# Swapping nanobody side chains against a Vairimorpha protein

The surface this nanobody covers is mostly helical. Acidic side chains and lysines run along it, with methionine, tyrosine, isoleucine and leucine offering nonpolar patches in between. It belongs to a cell apoptosis-related protein from Vairimorpha, and the sequence here may be just one domain.

Target: MSNENKNDEILRQILDDRSYSSFGNLKHLNKDKFLKLQDMILEYYNTEHKRISYCEYLNIINKLEELTYKSEIRFKRKNDMFDLSDIE

Starting nanobody: EVQLVESGGGVVQPGGSLRLSCAASGSISSFILLAWYRQAPGKQRELVALIFGSGSTDSADSVKGRFTISRVNAKDTVYLQMNSLRPEDTALYYCYMLRVRGGVLPDYWGQGTLVTVSS

The predicted pose of the binder on its target:
């Protein structure tokens, strides 16, 4: 059995298409951040009981980055860090 | 409006254990993430451990296997069990809680509790 499959079905329903696509890309690029973000998104939804707007999605990502910020002493590529707060 | 009060810090010998507590003045049921941070003098504040609303936990590599975060919602309290303490664990430890309220993510910090591991 796979919690990932059940969680994906829920996420598809609570995120808009833009957020869902962005979130799905993270699964393959940074699994650890994906799992942490998934937990935050699901709990956010369980608290608010509303679909999550793209702006709210970005706020959750930005907060996770703030909480788990690591020194970037080993810069290979900014995109390889999969930090959506840097996508501007 | 929510106040966080840490306790349980103190002086302990290397290899010893301490249990930190962080009591919230209100319900923690709306908090999506609870954490402990620490800061040693002259050093960058660092994340020690997280617990999510789901109950999932994570910890910094430097404390993995030695520190365990937990929560008891009925007491509005989060804990950090610290085992096999080392001198480098000496720091001021802060409780952190992240809330969801009306589409925003306000956060709350405690005042800190001092842990000293004397060699």
């Amino acid at each position: 059995m796979s919690n990932e499959n059940k969680n994906d079905e829920i996420l598809r329903q609570i995120l808009d298409d833009r957020s869902y696509s962005s979130f799905g890309n993270l699964k393959h690029l940074n699994k650890d951040k994906f799992l942490k973000l998934q937990d935050m998104i699901l709990e956010y939804y369980n608290t608010e009981h509303k679909r999550i707007s793209y702006c709210e999605y970005l706020n959750i990502i930005n907060k996770l980055e703030e909480l788990t910020y690591k020194s970037e002493i080993r810069f290979k590529r900014k995109n390889d860090m999969f930090d959506l707060s840097d996508i501007e | 409006e929510v106040q966080l009060v840490e306790s349980g810090g103190g002086v302990v010998q290397p290899g010893g254990s301490l249990r930190l507590s962080c009591a919230a003045s209100g319900s923690i049921s709306s908090f999506i993430l609870l954490a402990w941070y620490r800061q040693a003098p002259g050093k960058q504040r660092e994340l020690v451990a997280l617990i999510f609303g789901s109950g999932s936990t994570d910890s910094a590599d430097s404390v993995k296997g030695r520190f365990t975060i937990s929560r008891v919602n009925a007491k509005d309290t989060v804990y950090l069990q610290m085992n096999s303490l080392r001198p480098e664990d000496t720091a001021l430890y802060y409780c952190y809680m992240l809330r969801v309220r009306g589409g925003v993510l306000p956060d709350y910090w405690g005042q800190g509790t001092l842990v000293t591991v004397s060699s």

Numbering is sequential along each chain and follows no antibody scheme. All structures and binding effects are predictions, never measurements, and they may be mistaken.

At the start, the binder's CDR1 and CDR2 loops meet the target stretch from K36 to E43, while CDR3 reaches the target's Y44, E48 and K63. Each candidate is built on and compared with the best design so far, called the reference.

## I32F/L105P

The predicted effect is strongly negative, and no reliable pose emerges. In the reference, binder I32 rests against target E43, and binder L105 nestles among the target's Y44, N59, I60 and K63. Proline probably cannot fill that space and may bend CDR3, though the bulkier phenylalanine could also be responsible.

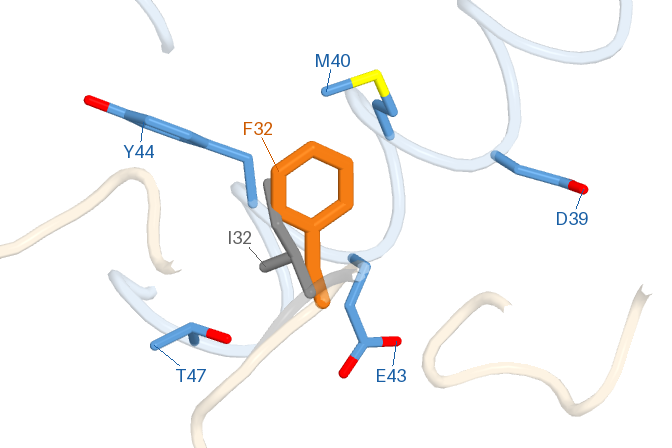
I32F laid onto the reference pose near target M40, E43 and Y44, with the old side chain gray, the new one orange and target residues blue. Here and below, any dashes link polar atoms that lie close in one sampled model; the description keeps to bonds found in a majority of the models.

## G103Y/V104A

This pair has a large negative predicted effect. Binder G103 hydrogen-bonds through its backbone to target Y44 and E48, while its neighbor V104 only grazes that tyrosine. The candidate has no dependable pose, perhaps because the loop needs glycine's flexibility to present its backbone.

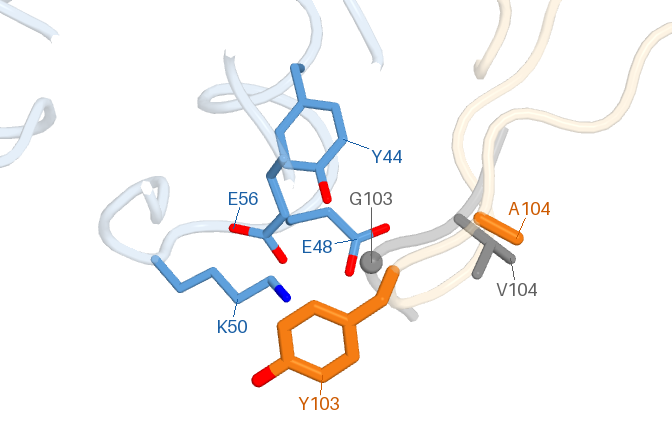
G103Y/V104A with target Y44, E48, K50 and E56.

## S56Y/V104T

The predicted effect is positive, so this becomes the reference. In CDR2, S56 hardly reaches target D39, whereas Y56 lies against target K36, whose long carbon chain suits an aromatic ring. Binder T104 brushes target Y44 just as valine did. The new packing is a plausible explanation, but the swaps arrive together.

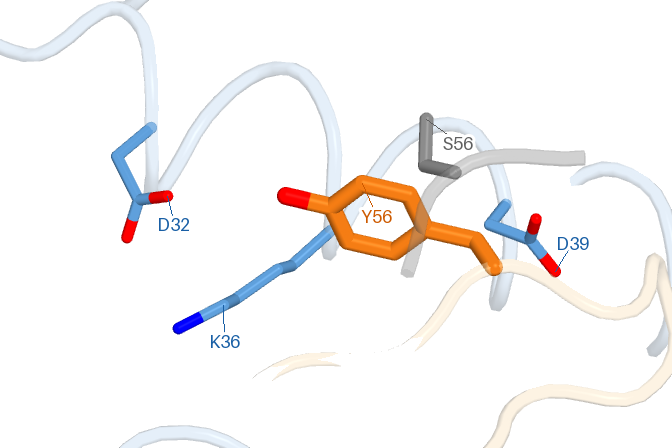
S56Y with target D32, K36 and D39.

## L50F/D107R

Here the predicted effect is sharply negative, with no trustworthy pose. Binder D107 forms a salt bridge with target K63, and arginine would turn that attraction into repulsion. Binder L50 only skims target T68, although a larger ring there might add crowding.

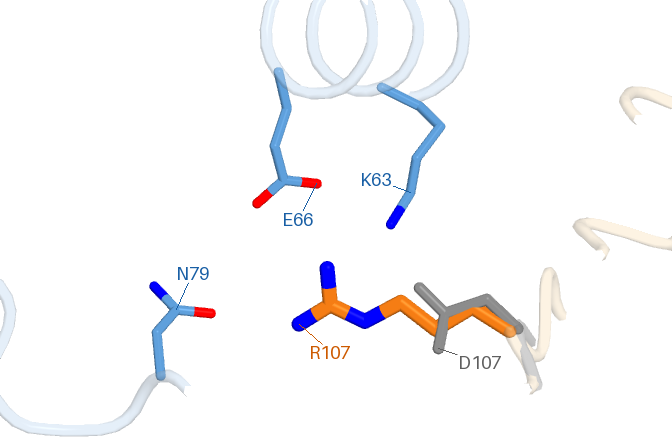
D107R laid onto the reference pose, with target K63, E66 and N79.

## S54F/V100P

The pair's predicted effect is heavily negative. Binder S54 hydrogen-bonds to target D39; F54 bonds to it through the backbone and packs against the target's D39, L42, E43 and N46. Binder P100 keeps valine's contacts with target Y44, T47 and E48, but nearby G102 loses its backbone bond to target E48. Proline may distort CDR3 at a cost the extra packing cannot cover.

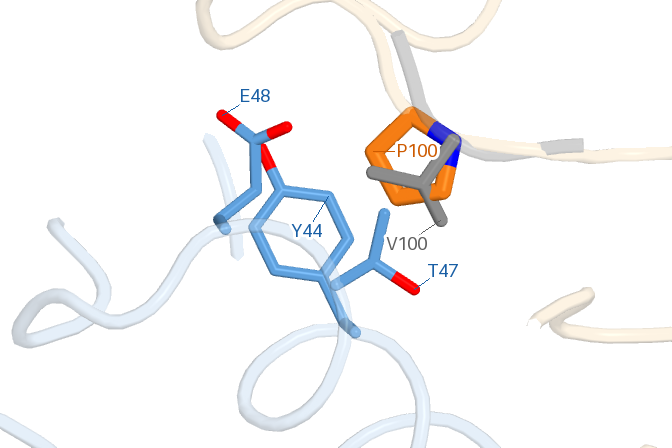
V100P with target Y44, T47 and E48.

## S54T/G103L

A strongly negative predicted effect comes with an unresolved pose. Threonine retains the hydroxyl that binder S54 offers target D39, so suspicion falls more on replacing binder G103 and disturbing its bonds to target Y44 and E48. Neither swap is tested alone.

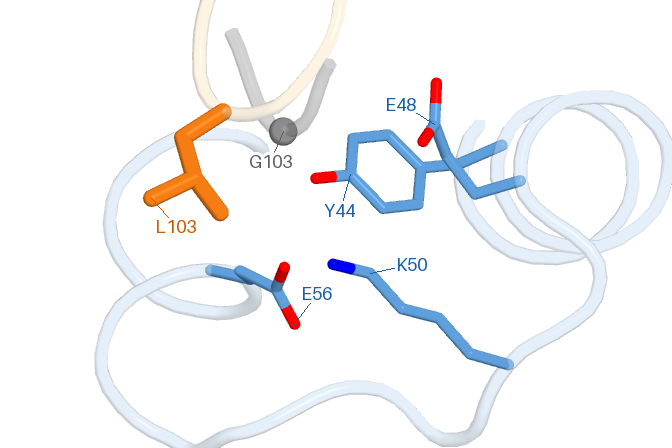
G103L with target Y44, E48, K50 and E56.

## L50N/G53Y

The predicted effect is negative. Binder N50 stays at the fringe of target T68, as leucine did. Binder G53 only brushes target D39 and E43, while Y53 packs on E43 and binder I32 loses its contact there. The ring may merely displace a neighbor, and the polar asparagine could carry its own cost.

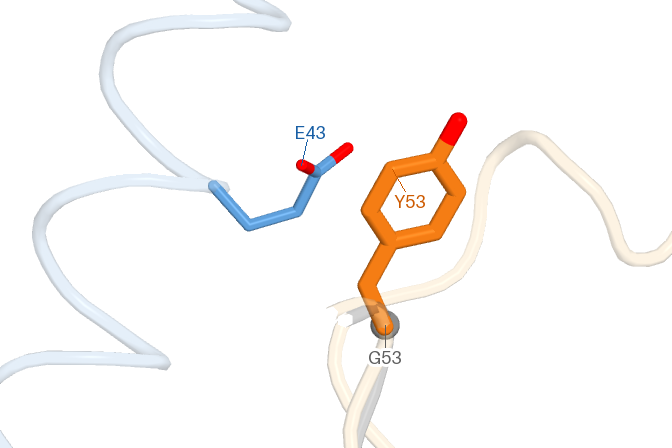
G53Y with target E43.

## V100I/T104V

These conservative swaps have a negative predicted effect. Binder I100 still meets target Y44 and E48 but gives up T47. Restoring valine at binder position 104 loses the faint touch on target Y44, and binder Y56 comes off target K36. The fit seems sensitive to small changes in CDR3.

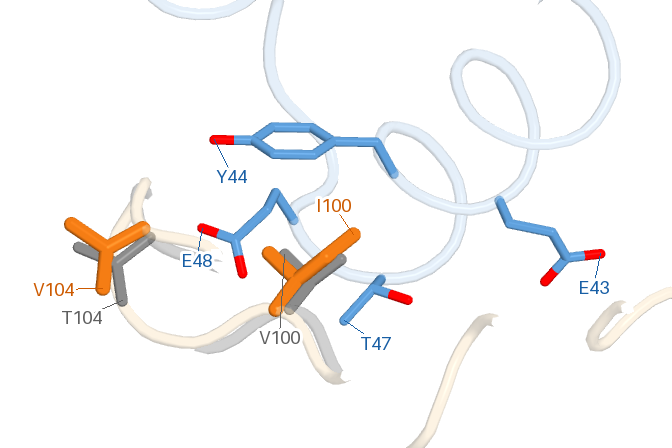
V100I/T104V with target E43, Y44, T47 and E48.

## R101N/G102P

For this candidate the predicted effect is large and negative. Binder N101, like the arginine, scarcely meets target E48. Proline has no backbone NH to donate, and binder position 102 loses its bond to target E48. Binder G103 also loses its bonds to target Y44 and E48, and new packing of framework Y37 on target L67 apparently cannot compensate.

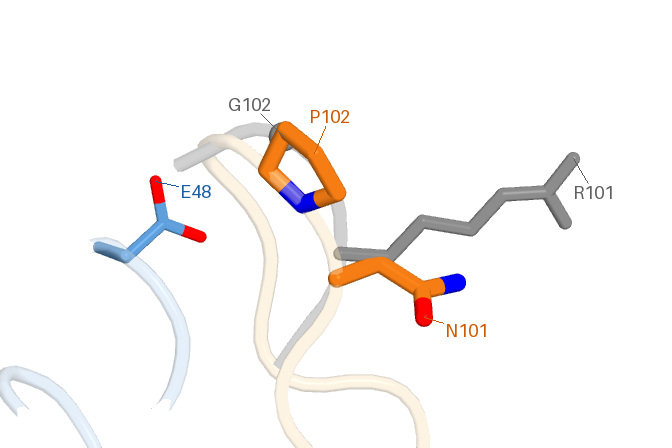
R101N/G102P with target E48.

## L34M/G53S

The predicted effect is positive, and both swaps enter the reference. Binder position 34 makes no lasting target contact with either side chain. Where glycine was barely in reach, binder S53 now packs against target E43 and hydrogen-bonds to it. A small hydroxyl suits a carboxylate, making serine the likelier contributor, though methionine could help indirectly.

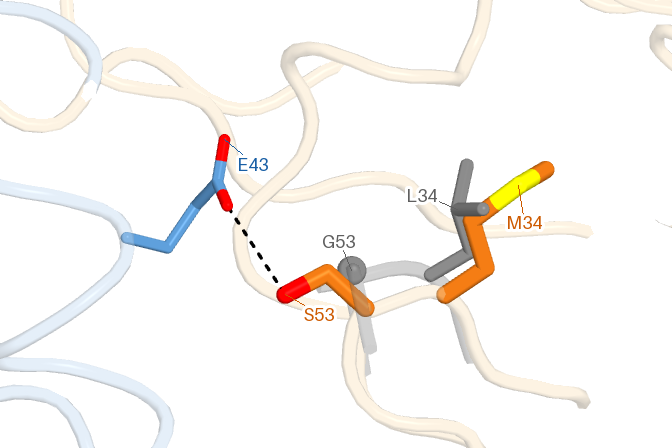
L34M/G53S with target E43.

## Y56S

Reverting to serine has an essentially neutral predicted effect, and the reference keeps its tyrosine. By now binder Y56 hydrogen-bonds to target D32 as well as leaning on target K36. Serine trades these for a bond to target D39. The exchange looks even, which cautions against crediting tyrosine alone for the earlier gain.

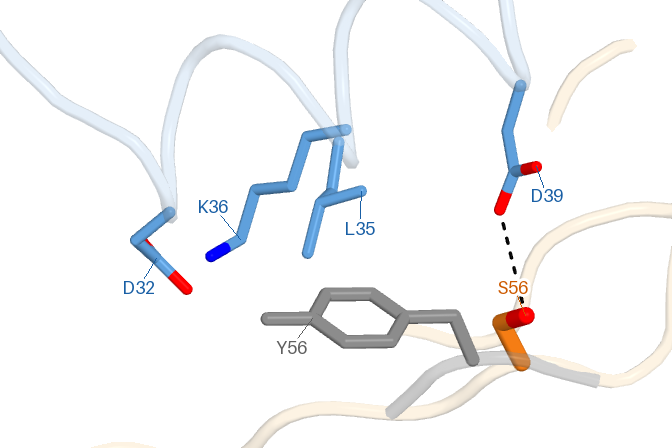
Y56S with target D32, L35, K36 and D39.

## L105F

On its own, this swap has a negative predicted effect. Binder F105 keeps leucine's contacts with target Y44, I60 and K63 and trades N59 for M40. Meanwhile binder G103 loses its backbone bond to target Y44, suggesting that the larger ring nudges the loop out of place.

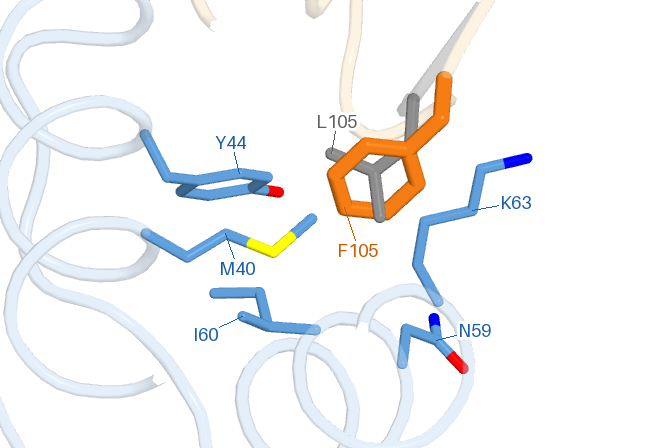
L105F with target M40, Y44, N59, I60 and K63.

## F52K/S54A

The predicted effect is steeply negative, leaving no credible pose. Binder F52 covers target K36, D39 and M40, so lysine would replace a broad nonpolar face with a positive charge near another lysine. Alanine also removes the hydroxyl that binder S54 directs at target D39.

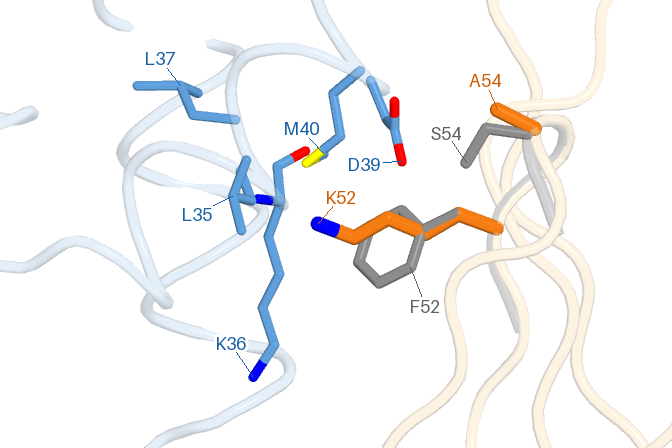
F52K/S54A laid onto the reference pose, with target K36, D39 and M40.

## P106I

This swap has a positive predicted effect and is carried forward. Neither proline nor isoleucine at this CDR3 position stays in contact with the target, but binder L33 gains packing on target M40. Releasing proline's constraint may let the loops settle better, though direct contacts do not explain the result.

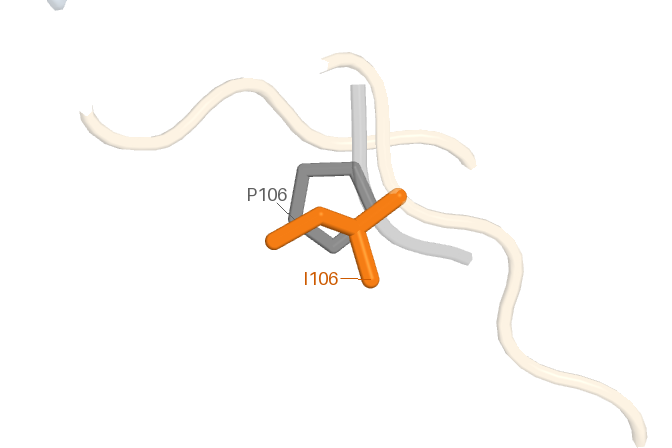
P106I, with no target residue close enough to draw.

## I32L/F52L

The predicted effect is roughly neutral, so the reference stands. Binder I32 now sits on target M40, whereas L32 meets target E43 and Y44. Binder L52 holds target K36 and D39 but loses M40. Elsewhere, binder L50 gains packing on target K36, S53 bonds to target D39, and L105 leaves target I60. These shifts seem to balance.

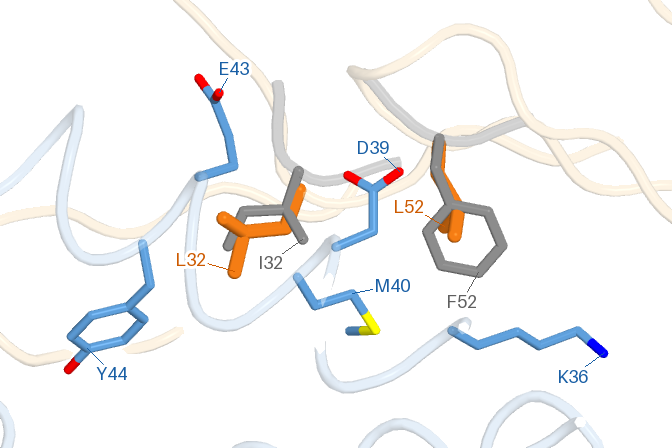
I32L/F52L with target K36, D39, M40, E43 and Y44.

## S54G/L105S

Together these have a markedly negative predicted effect, and the pose becomes uncertain. Glycine removes binder S54's hydroxyl partner for target D39. Serine is probably too small and polar to replace binder L105 against target Y44 and I60.

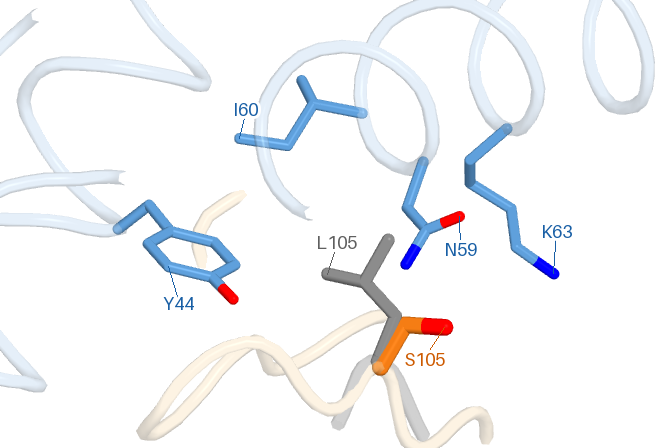
L105S laid onto the reference pose, with target Y44, N59, I60 and K63.

## Y96R/L98P

The predicted effect is strongly negative, with no convincing pose. Binder Y96 packs against target L67, and binder L98 against target K63. Arginine would bring charge to a nonpolar contact, while proline could disrupt the strand leading into CDR3.

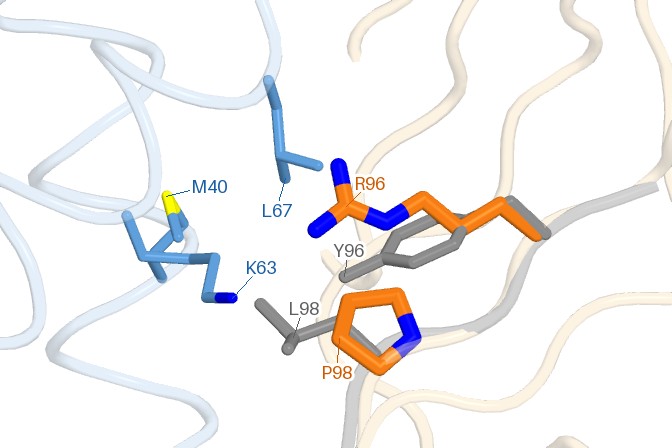
Y96R/L98P laid onto the reference pose, with target M40, K63 and L67.

## I32R/D58Y

A large negative predicted effect again leaves the pose undetermined. Arginine is a poor match for binder I32's partner, target M40. Tyrosine removes binder D58's salt bridge to target K36, and any relief from that aspartate's repulsion with target D32 appears insufficient.

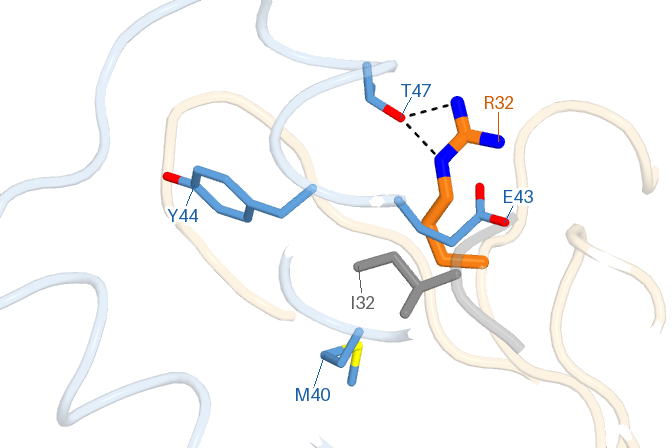
I32R with target M40, E43, Y44 and T47.

## Y96H/L105G

The predicted effect is severely negative, and no reliable complex forms in the model. Histidine offers target L67 a smaller, more polar ring than binder Y96 does. Glycine removes binder L105's side chain altogether, probably leaving a gap beside target Y44 and I60.

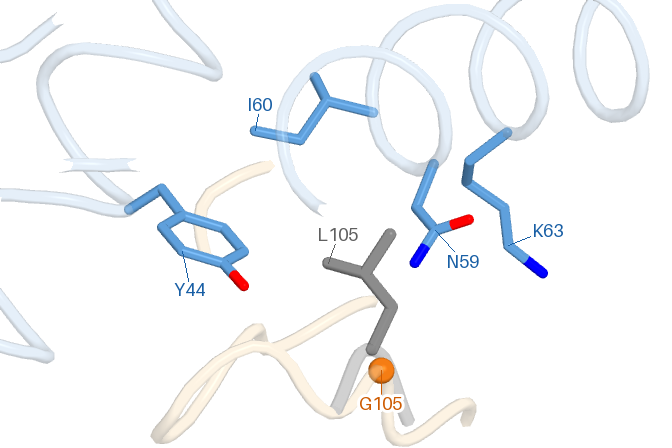
L105G laid onto the reference pose, with target Y44, N59, I60 and K63.

## What the target wants

The best design carries L34M/G53S/S56Y/V104T/P106I. Its predicted binding is far better than the starting nanobody's, and its interface is modelled with confidence.

Final nanobody: EVQLVESGGGVVQPGGSLRLSCAASGSISSFILMAWYRQAPGKQRELVALIFSSGYTDSADSVKGRFTISRVNAKDTVYLQMNSLRPEDTALYYCYMLRVRGGTLIDYWGQGTLVTVSS

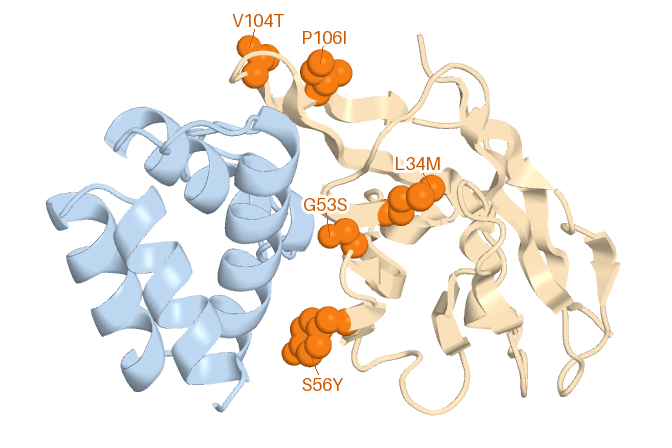
The whole final complex, with the target pale blue, the binder pale orange and side chains that differ from the start as orange spheres.

The predictions favor nonpolar side chains of the right size. Leucine at binder position 105 suits the patch around target Y44 and I60, with V100 and L98 packing nearby. Binder I32, L33 and F52 cover target M40, although leucines at 32 and 52 are tolerated together. Binder L33 and Y96 rest on target L67, whose backbone bonds to framework Y37.

For the target's acidic side chains, the predictions favor small hydrogen-bond donors: binder S30 and S53 at target E43, binder S54 at target D39, and the backbones of binder G102 and G103 at target E48. The target's K36 and K63 pair with binder D58 and D107. Binder position 56 accepts tyrosine or serine.

Most of these preferences are inferred from paired swaps. With that caveat, the predictions argue against replacing the glycines at binder positions 102 and 103, adding prolines to CDR3, shrinking or enlarging binder L105, breaking the salt bridges, or placing charge on the nonpolar patches.